# Fitting a nanobody to a strand edge on a KEOPS subunit

An exposed β-strand offers backbone hydrogen bonds, but water satisfies them too. When that strand lies beside a helix, amid charged and nonpolar side chains, a binder must compensate for the water it displaces while matching a mixed surface. Such a site occurs on our target, a KEOPS complex subunit from Candidatus Thermoplasmatota.

Target sequence: MRSAVIEIEFEERKDLDIIFRSVKPEVEKEIPKTKVSIEKIDNKMMILRIESKDTSSLRAACNSFLRWIETARSVKEVIEVEDN

Starting nanobody: QVQLVESGGGSVQAGGSLRLSCAASGNISILLAMGWFRQGPGKEREGVASIKLSDGSTYYTDSVKGRFTISQDNAKNTIYLQMNSLKPEDTAMYFCAGGRIWTSNEADEDEFGYWGRGTQVTVSS

Co-folded model of the target and the binder:
């Protein structure tokens, strides 16, 4: 059993909400050999915990979630510029 | 793959106490959180209390703080809701819920994927 923890700290709740909405569907999917859970702390921190039976599966899952997080952040930045 | 079964509901006079139980079975190792929700007549379901199973961290909605206590017995895969100083406005169907998401400062039903059938609590004045 291999595990990883991804912790993300946010300055604003709206940024946490955007990232959370992007990753929630992926957490709720059944992923072979892998368990995923999310903690949200005080509108400031999101903690993603990933457990897999082997290192290859863990690395793939971590990279996938990190890509989702980066994609959501990029989209949010474009939206905020247009609001000006 | 997860089954949740509530018990302990009933009728009680205002000021009284009740203890609800929820036993989890099936593939329970996937659960990070369990909690209690309630739905009063003509109202939307609202979160009451939740617990993070891994370390016992709890959340309570403001209207029940100091009166209700959520707890767990990991050996029995069961959570409890001790309800003291009950008020008529606590009257509702109470649902046990479980999921893979824990939020420290709210209990949102969209974050829970597994639900019991509910147990009725009626508080008379």
């Amino acid at each position: 059993m291999r595990s990883a923890v991804i912790e993300i700290e946010f300055e604003e709740r709206k940024d946490l909400d955007i990232i959370f909405r992007s990753v929630k569907p992926e957490v709720e999917k059944e992923i072979p050999k892998t368990k995923v859970s999310i903690e949200k702390i005080d509108n400031k921190m999101m903690i993603l915990r990933i457990e897999s039976k082997d290192t290859s599966s863990l690395r793939a899952a971590c990279n996938s979630f990190l890509r989702w997080i980066e994609t959501a952040r990029s989209v949010k930045e474009v939206i905020e510029v247009e609001d000006n | 793959q997860v089954q949740l079964v509530e018990s302990g509901g009933g009728s009680v006079q205002a000021g009284g106490s009740l203890r609800l139980s929820c036993a989890a079975s099936g593939n329970i190792s996937i659960l990070l959180a369990m909690g209690w929700f309630r739905q009063g007549p003509g109202k939307e379901r609202e979160g009451v209390a939740s617990i993070k199973l891994s370390d016992g961290s709890t959340y309570y909605t403001d209207s029940v703080k100091g009166r209700f206590t959520i707890s767990q017995d990991n050996a029995k895969n069961t959570i409890y809701l001790q309800m003291n100083s009950l008020k008529p406005e606590d009257t509702a169907m109470y649902f046990c819920a479980g999921g893979r998401i824990w939020t420290s400062n709210e209990a949102d039903e969209d974050e829970f994927g597994y639900w019991g059938r509910g147990t009725q609590v009626t508080v008379s004045s």

All structures and outcomes here are computed predictions rather than laboratory measurements. Numbering is sequential along each chain, not by an antibody scheme, and mutations always belong to the binder.

Initially, the nanobody's third binding loop, CDR3, pairs with the backbone of target Ile38 and Lys40, while CDR1 and CDR2 touch side chains along the same strand.

## Step 1: Ala33Ser

Ala33, in CDR1, makes no lasting contact with the target. Serine is predicted to impair binding, and the starting design remains the running best. Ser33 makes no steady contact either, although binder Glu106 gains a salt bridge to target Lys40 and binder Asp110 settles against target Lys24. These contacts do not explain the loss.

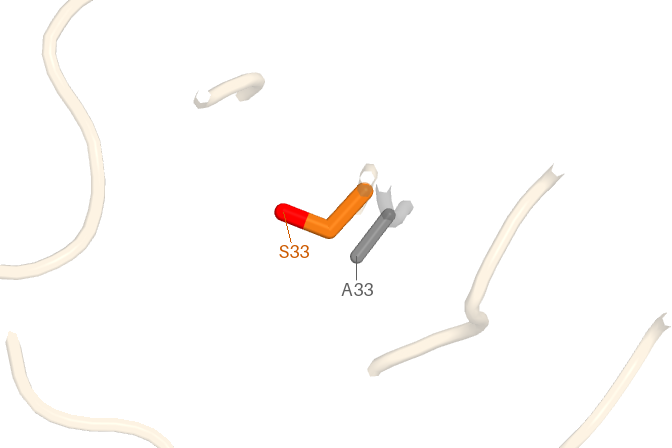
Ala33Ser, with the old side chain gray and the new one orange; target residues, otherwise blue, are too distant to appear. Throughout, dashed lines are the polar contacts of just the one model drawn; the text follows the consensus of the predictions, so the two can differ.

## Step 2: Ser29His, Ile101Pro and Asn105Tyr

In CDR1, Ser29 hydrogen-bonds to target Lys35. In CDR3, Ile101 rests against target Phe20, Lys24 and Ile38, and Asn105 hydrogen-bonds to target Asn43. Predicted affinity is far lower, and the mutations are dropped. No reliable binding geometry emerges. Proline may distort the paired backbone, but its effect is not isolated.

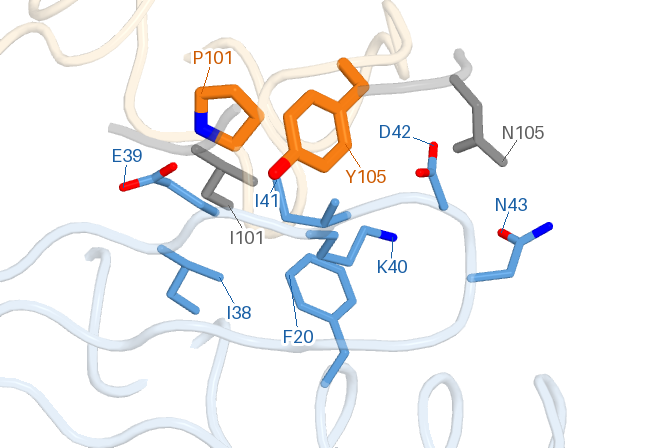
Ile101Pro and Asn105Tyr, overlaid on the earlier pose beside target Phe20, Ile38 and Asn43.

## Step 3: Arg100Phe

Arg100, in CDR3, hydrogen-bonds to the backbone of target Val27 and Lys29, while its main chain pairs with target Ile38. The variant underperforms in silico, so arginine stays. Phe100 keeps only the main-chain pairing, and the likely cost is that its ring cannot donate the other hydrogen bonds.

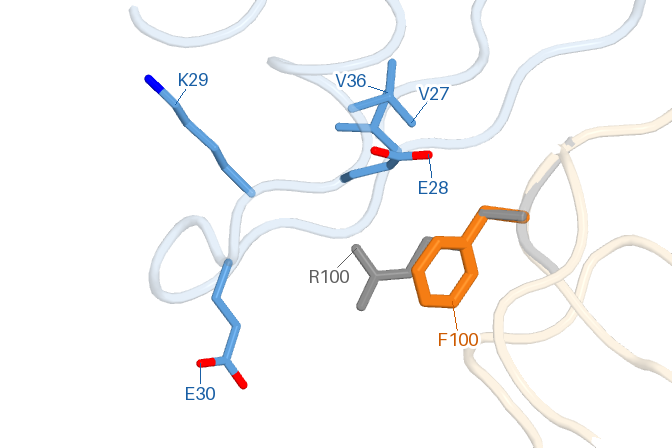
Arg100Phe beside target Val27, Glu28 and Lys29.

## Step 4: Leu32Ala, Ser104Phe and Glu106Asn

Leu32, in CDR1, touches target Ser37. In CDR3, Ser104 pairs with the backbone of target Lys40, touches target Ile41 and hydrogen-bonds to both backbone and side chain of target Asp42. Glu106 forms a salt bridge with target Arg13. The variant is a much poorer predicted binder and is discarded. It cannot be placed with confidence, perhaps because phenylalanine crowds a polar spot, though any of the mutations could contribute.

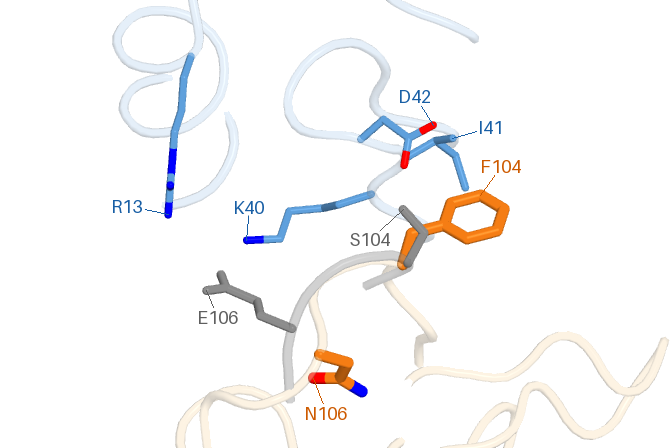
Ser104Phe and Glu106Asn, overlaid on the earlier pose near target Arg13, Lys40 and Asp42.

## Step 5: Arg100Lys

Arg100 reaches the backbone of target Val27 and Lys29, where the helix ends. With lysine, predicted affinity is higher, and this variant becomes the running best. Lys100 preserves those hydrogen bonds and the pairing with target Ile38, and also lies against target Val27. Its slimmer tip probably fits more closely while still offering positive charge to the carbonyls.

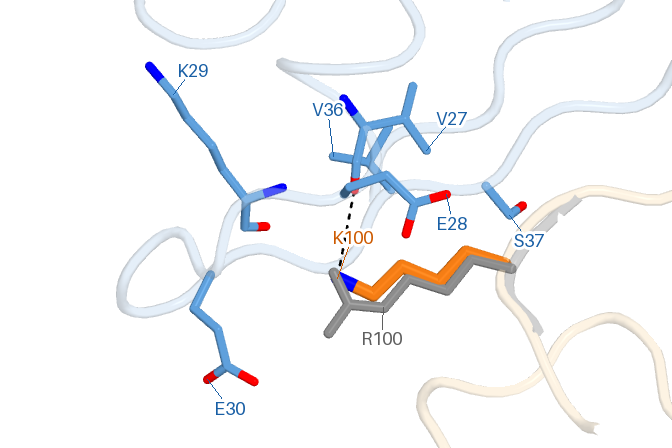
Arg100Lys beside target Val27, Glu28 and Lys29.

## Step 6: Leu32Ile, Ser104Arg and Asn105Gly

Leu32 touches target Ser37, Ser104 engages target Lys40 through Asp42, and Asn105 bonds to target Asn43. The combination is predicted to be very harmful and is not kept. Ile32 retains its contact, and Arg104 still meets target Lys40 and Ile41, but the hydrogen bonds to target Asp42 and Asn43 disappear. Releasing this target loop plausibly explains the decline.

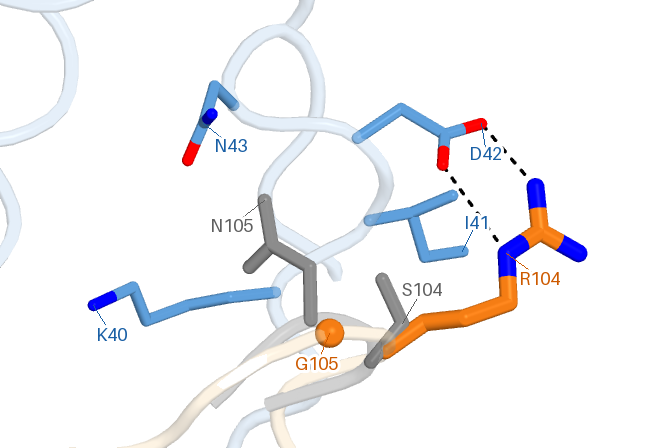
Ser104Arg and Asn105Gly beside target Lys40 through Asn43.

## Step 7: Lys100Ile, Ser104Tyr and Glu111Leu

Lys100 bonds to the end of the target helix, and Ser104 to target Asp42. Glu111, in CDR3, touches target Phe20 and forms a salt bridge with target Lys40. Predicted affinity is much lower, leaving the running best unchanged. The modelled complex is uncertain, possibly because complementary charges give way to hydrocarbon while a small residue becomes bulky.

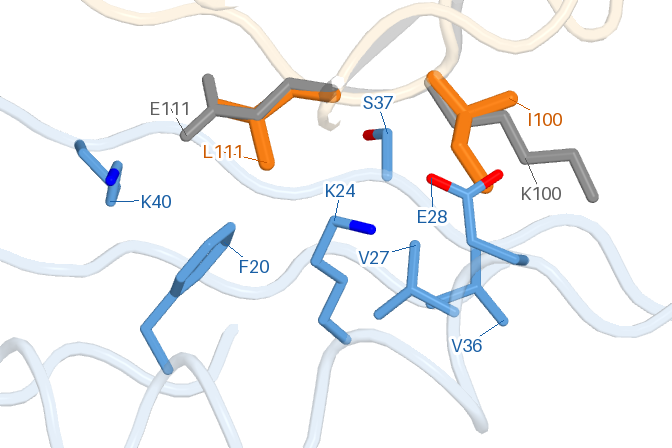
Lys100Ile and Glu111Leu, overlaid on the earlier pose near target Phe20, Val27 and Lys40.

## Step 8: Ile101Thr, Thr103Ser and Ser104Ala

Ile101 meets the nonpolar patch around target Phe20, Thr103 leans on target Lys40, and Ser104 bonds to target Asp42. This variant greatly underperforms in silico and is set aside. It has no dependable placement. Trimming these side chains together may sacrifice too much packing and hydrogen bonding.

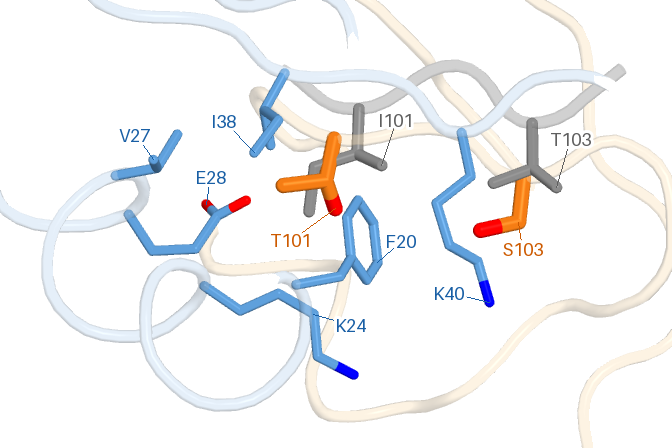
Ile101Thr and Thr103Ser near target Phe20, Ile38 and Lys40.

## Step 9: Lys100Asp, Ser104Leu and Asp110Gly

Lys100 bonds to target Val27 and Lys29, Ser104 to target Asp42, and the backbone of Asp110, in CDR3, to target Lys24. The mutations are predicted to impair binding severely, and none is retained. New contacts cannot be assigned. Aspartate facing backbone carbonyls is one plausible cause, since it is negative and cannot donate to them.

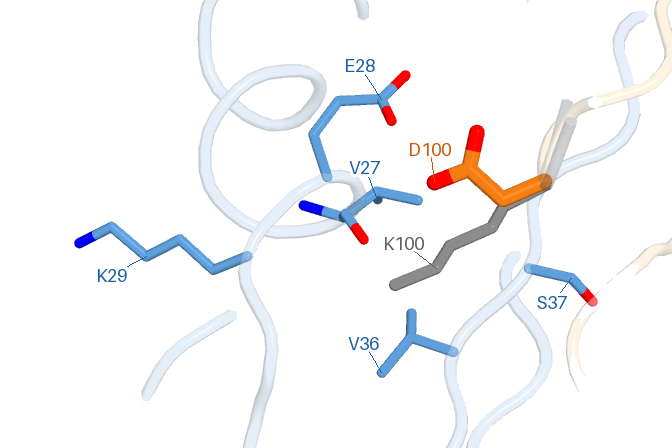
Lys100Asp, overlaid on the earlier pose beside target Val27, Glu28 and Lys29.

## Step 10: Ser104Trp, Glu106Leu and Glu111Gly

Ser104 bonds to target Asp42, Glu106 now only grazes target Arg13 and Lys40, and Glu111 contacts target Phe20 and Lys40. The result is a far poorer predicted binder, so the running best stands. No convincing complex is found. Tryptophan's bulk and the removal of the Glu111 salt bridge are both suspects.

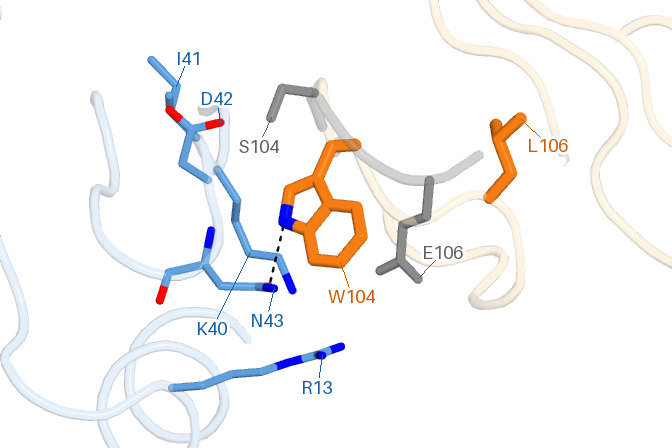
Ser104Trp and Glu106Leu near target Arg13, Lys40 and Asp42.

## Step 11: Leu32Ile, Glu106Thr and Gly113Met

Leu32 touches target Ser37, Glu106 brushes target Arg13 and Lys40, and Gly113, late in CDR3, has no steady partner. The variant outperforms the running best in silico, and all three mutations carry forward. Ile32 keeps its contact, Thr106 has no lasting one, and Met113 rests against target Glu28. The added packing may supply the gain, although no variant tests it alone.

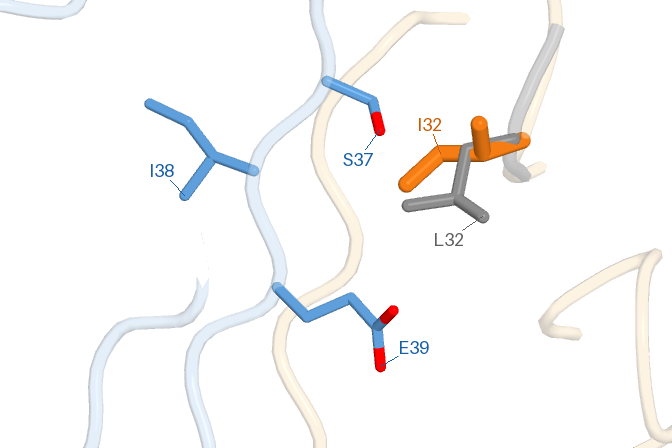
Leu32Ile beside target Ser37, Ile38 and Glu39.

## Step 12: Asn105Ile, Asp110Asn and Glu111Asp

Asn105 bonds to target Asn43, the Asp110 backbone bonds to target Lys24, and Glu111 contacts target Phe20 and Lys40. Predicted affinity is far lower, and the set is dropped. The binding arrangement is unresolved. Isoleucine's side chain cannot hydrogen-bond, and the shorter Asp111 may not reach its salt-bridge partner.

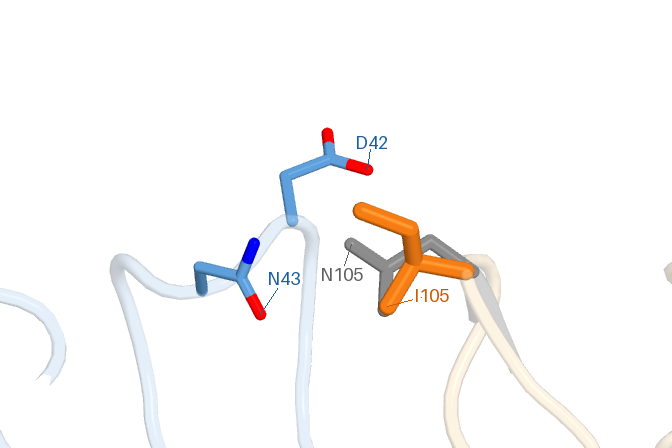
Asn105Ile, overlaid on the earlier pose beside target Asp42 and Asn43.

## Step 13: Asp110Ala

Asp110 hydrogen-bonds through its backbone to target Lys24. Alanine is predicted to be harmless but brings no clear gain, so aspartate stays. Ala110 makes the same bond, suggesting that the carboxylate contributes little.

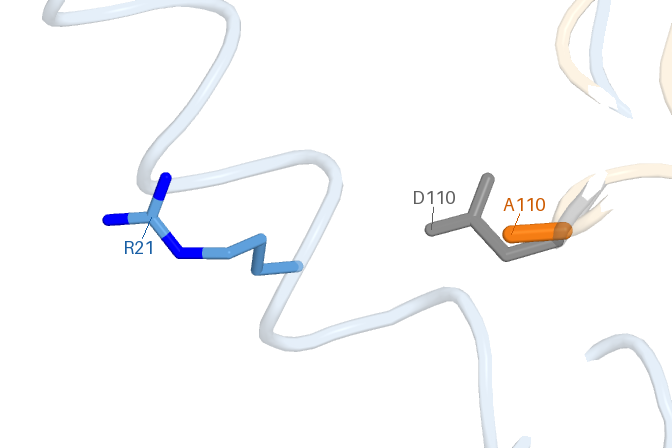
Asp110Ala near target Arg21.

## Step 14: Ile101Phe, Thr103Asn and Ser104Asp

In the running best, Ile101 touches target Phe20 and Lys24, Thr103 touches target Lys40, and Ser104 engages target Lys40 through Asp42. Together the mutations are predicted to improve binding, giving a new running best.

Phe101 spreads across target Phe20, Lys24, Val27, Glu28 and Ile38, while Asn103 stays against target Lys40. Asp104 keeps the bonds to the target backbone but trades the side-chain bond to target Asp42 for a close like charge. Binder Asn105 now touches target Asn43 without hydrogen-bonding, and binder Lys52 loses packing against target Glu39 but keeps their salt bridge. The ring's broader contact probably outweighs these costs, though the mutations are not tested separately.

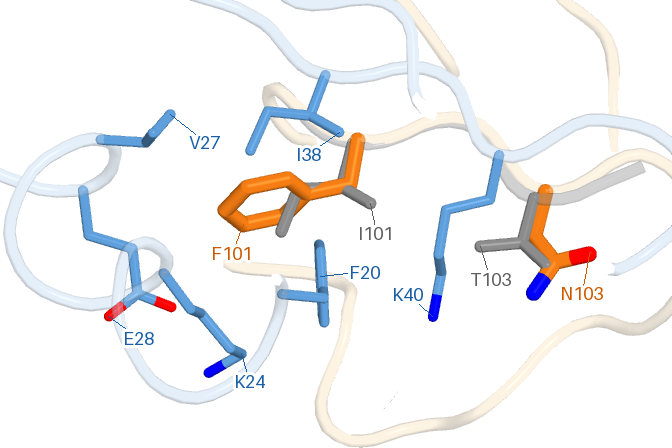
Ile101Phe and Thr103Asn among target Phe20, Lys24, Val27, Ile38 and Lys40.

## Step 15: Asn103Ile

Asn103 lies against target Lys40. Isoleucine is predicted to be very harmful, so asparagine remains. The nanobody no longer finds a trustworthy position. Since threonine, also β-branched, is accommodated here, lost polarity or extra hydrocarbon bulk is a likelier cause than branching.

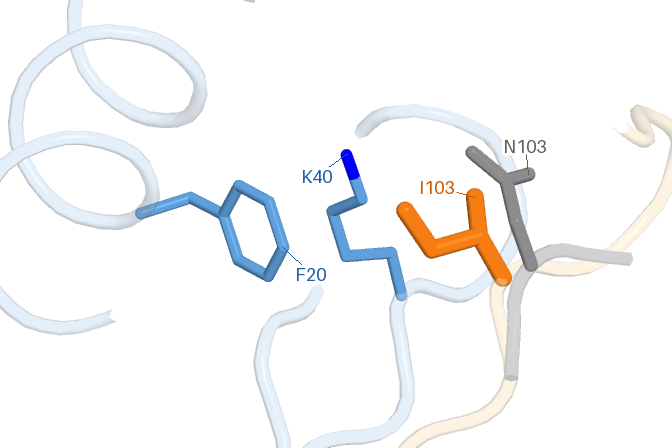
Asn103Ile, overlaid on the earlier pose near target Phe20 and Lys40.

## Step 16: Lys100Leu

Lys100 touches target Val27 and bonds to the backbone of target Val27, Lys29 and Ile38. The leucine variant is a much poorer predicted binder, and lysine is kept. Its contacts are too uncertain to read, but like phenylalanine, leucine lacks the charged donor that the helix end appears to need.

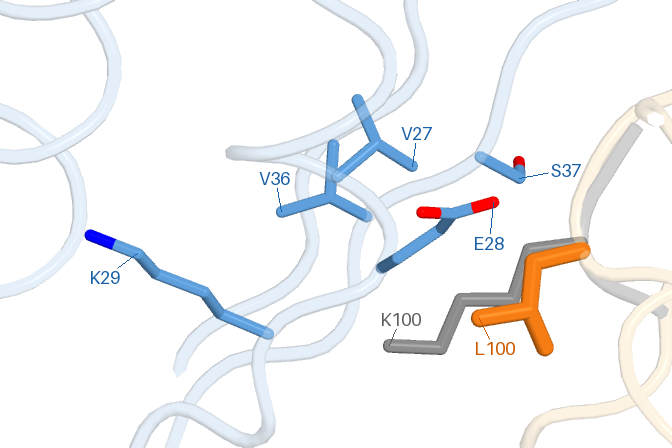
Lys100Leu, overlaid on the earlier pose beside target Val27, Glu28 and Lys29.

## The resulting design

The overall best comes from step 14 and is a far better predicted binder than the start, with a confidently modelled interface. It carries Leu32Ile, Arg100Lys, Ile101Phe, Thr103Asn, Ser104Asp, Glu106Thr and Gly113Met.

Final sequence: QVQLVESGGGSVQAGGSLRLSCAASGNISILIAMGWFRQGPGKEREGVASIKLSDGSTYYTDSVKGRFTISQDNAKNTIYLQMNSLKPEDTAMYFCAGGKFWNDNTADEDEFMYWGRGTQVTVSS

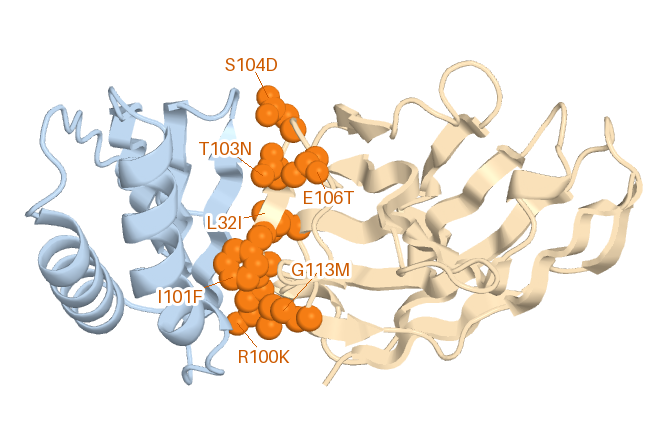
The final complex, with the target pale blue, the binder pale orange and the mutated side chains as orange spheres.

## What this target wants from a binder

The predictions favor a CDR3 that pairs with the target strand through the backbone of binder positions 100, 102 and 104. Single mutations support a positive hydrogen-bond donor at 100, preferably lysine, and a polar residue such as asparagine at 103. The nonpolar replacements tried at either position are best avoided, as is serine at 33, whereas 110 tolerates alanine.

Evidence from combined mutations is less direct. It favors phenylalanine at 101, between the target's helix and strand, a small polar residue at 104, and methionine at 113. It also favors keeping binder Asn105 near target Asn43 and binder Glu111 near target Lys40, and avoiding bulk at 104.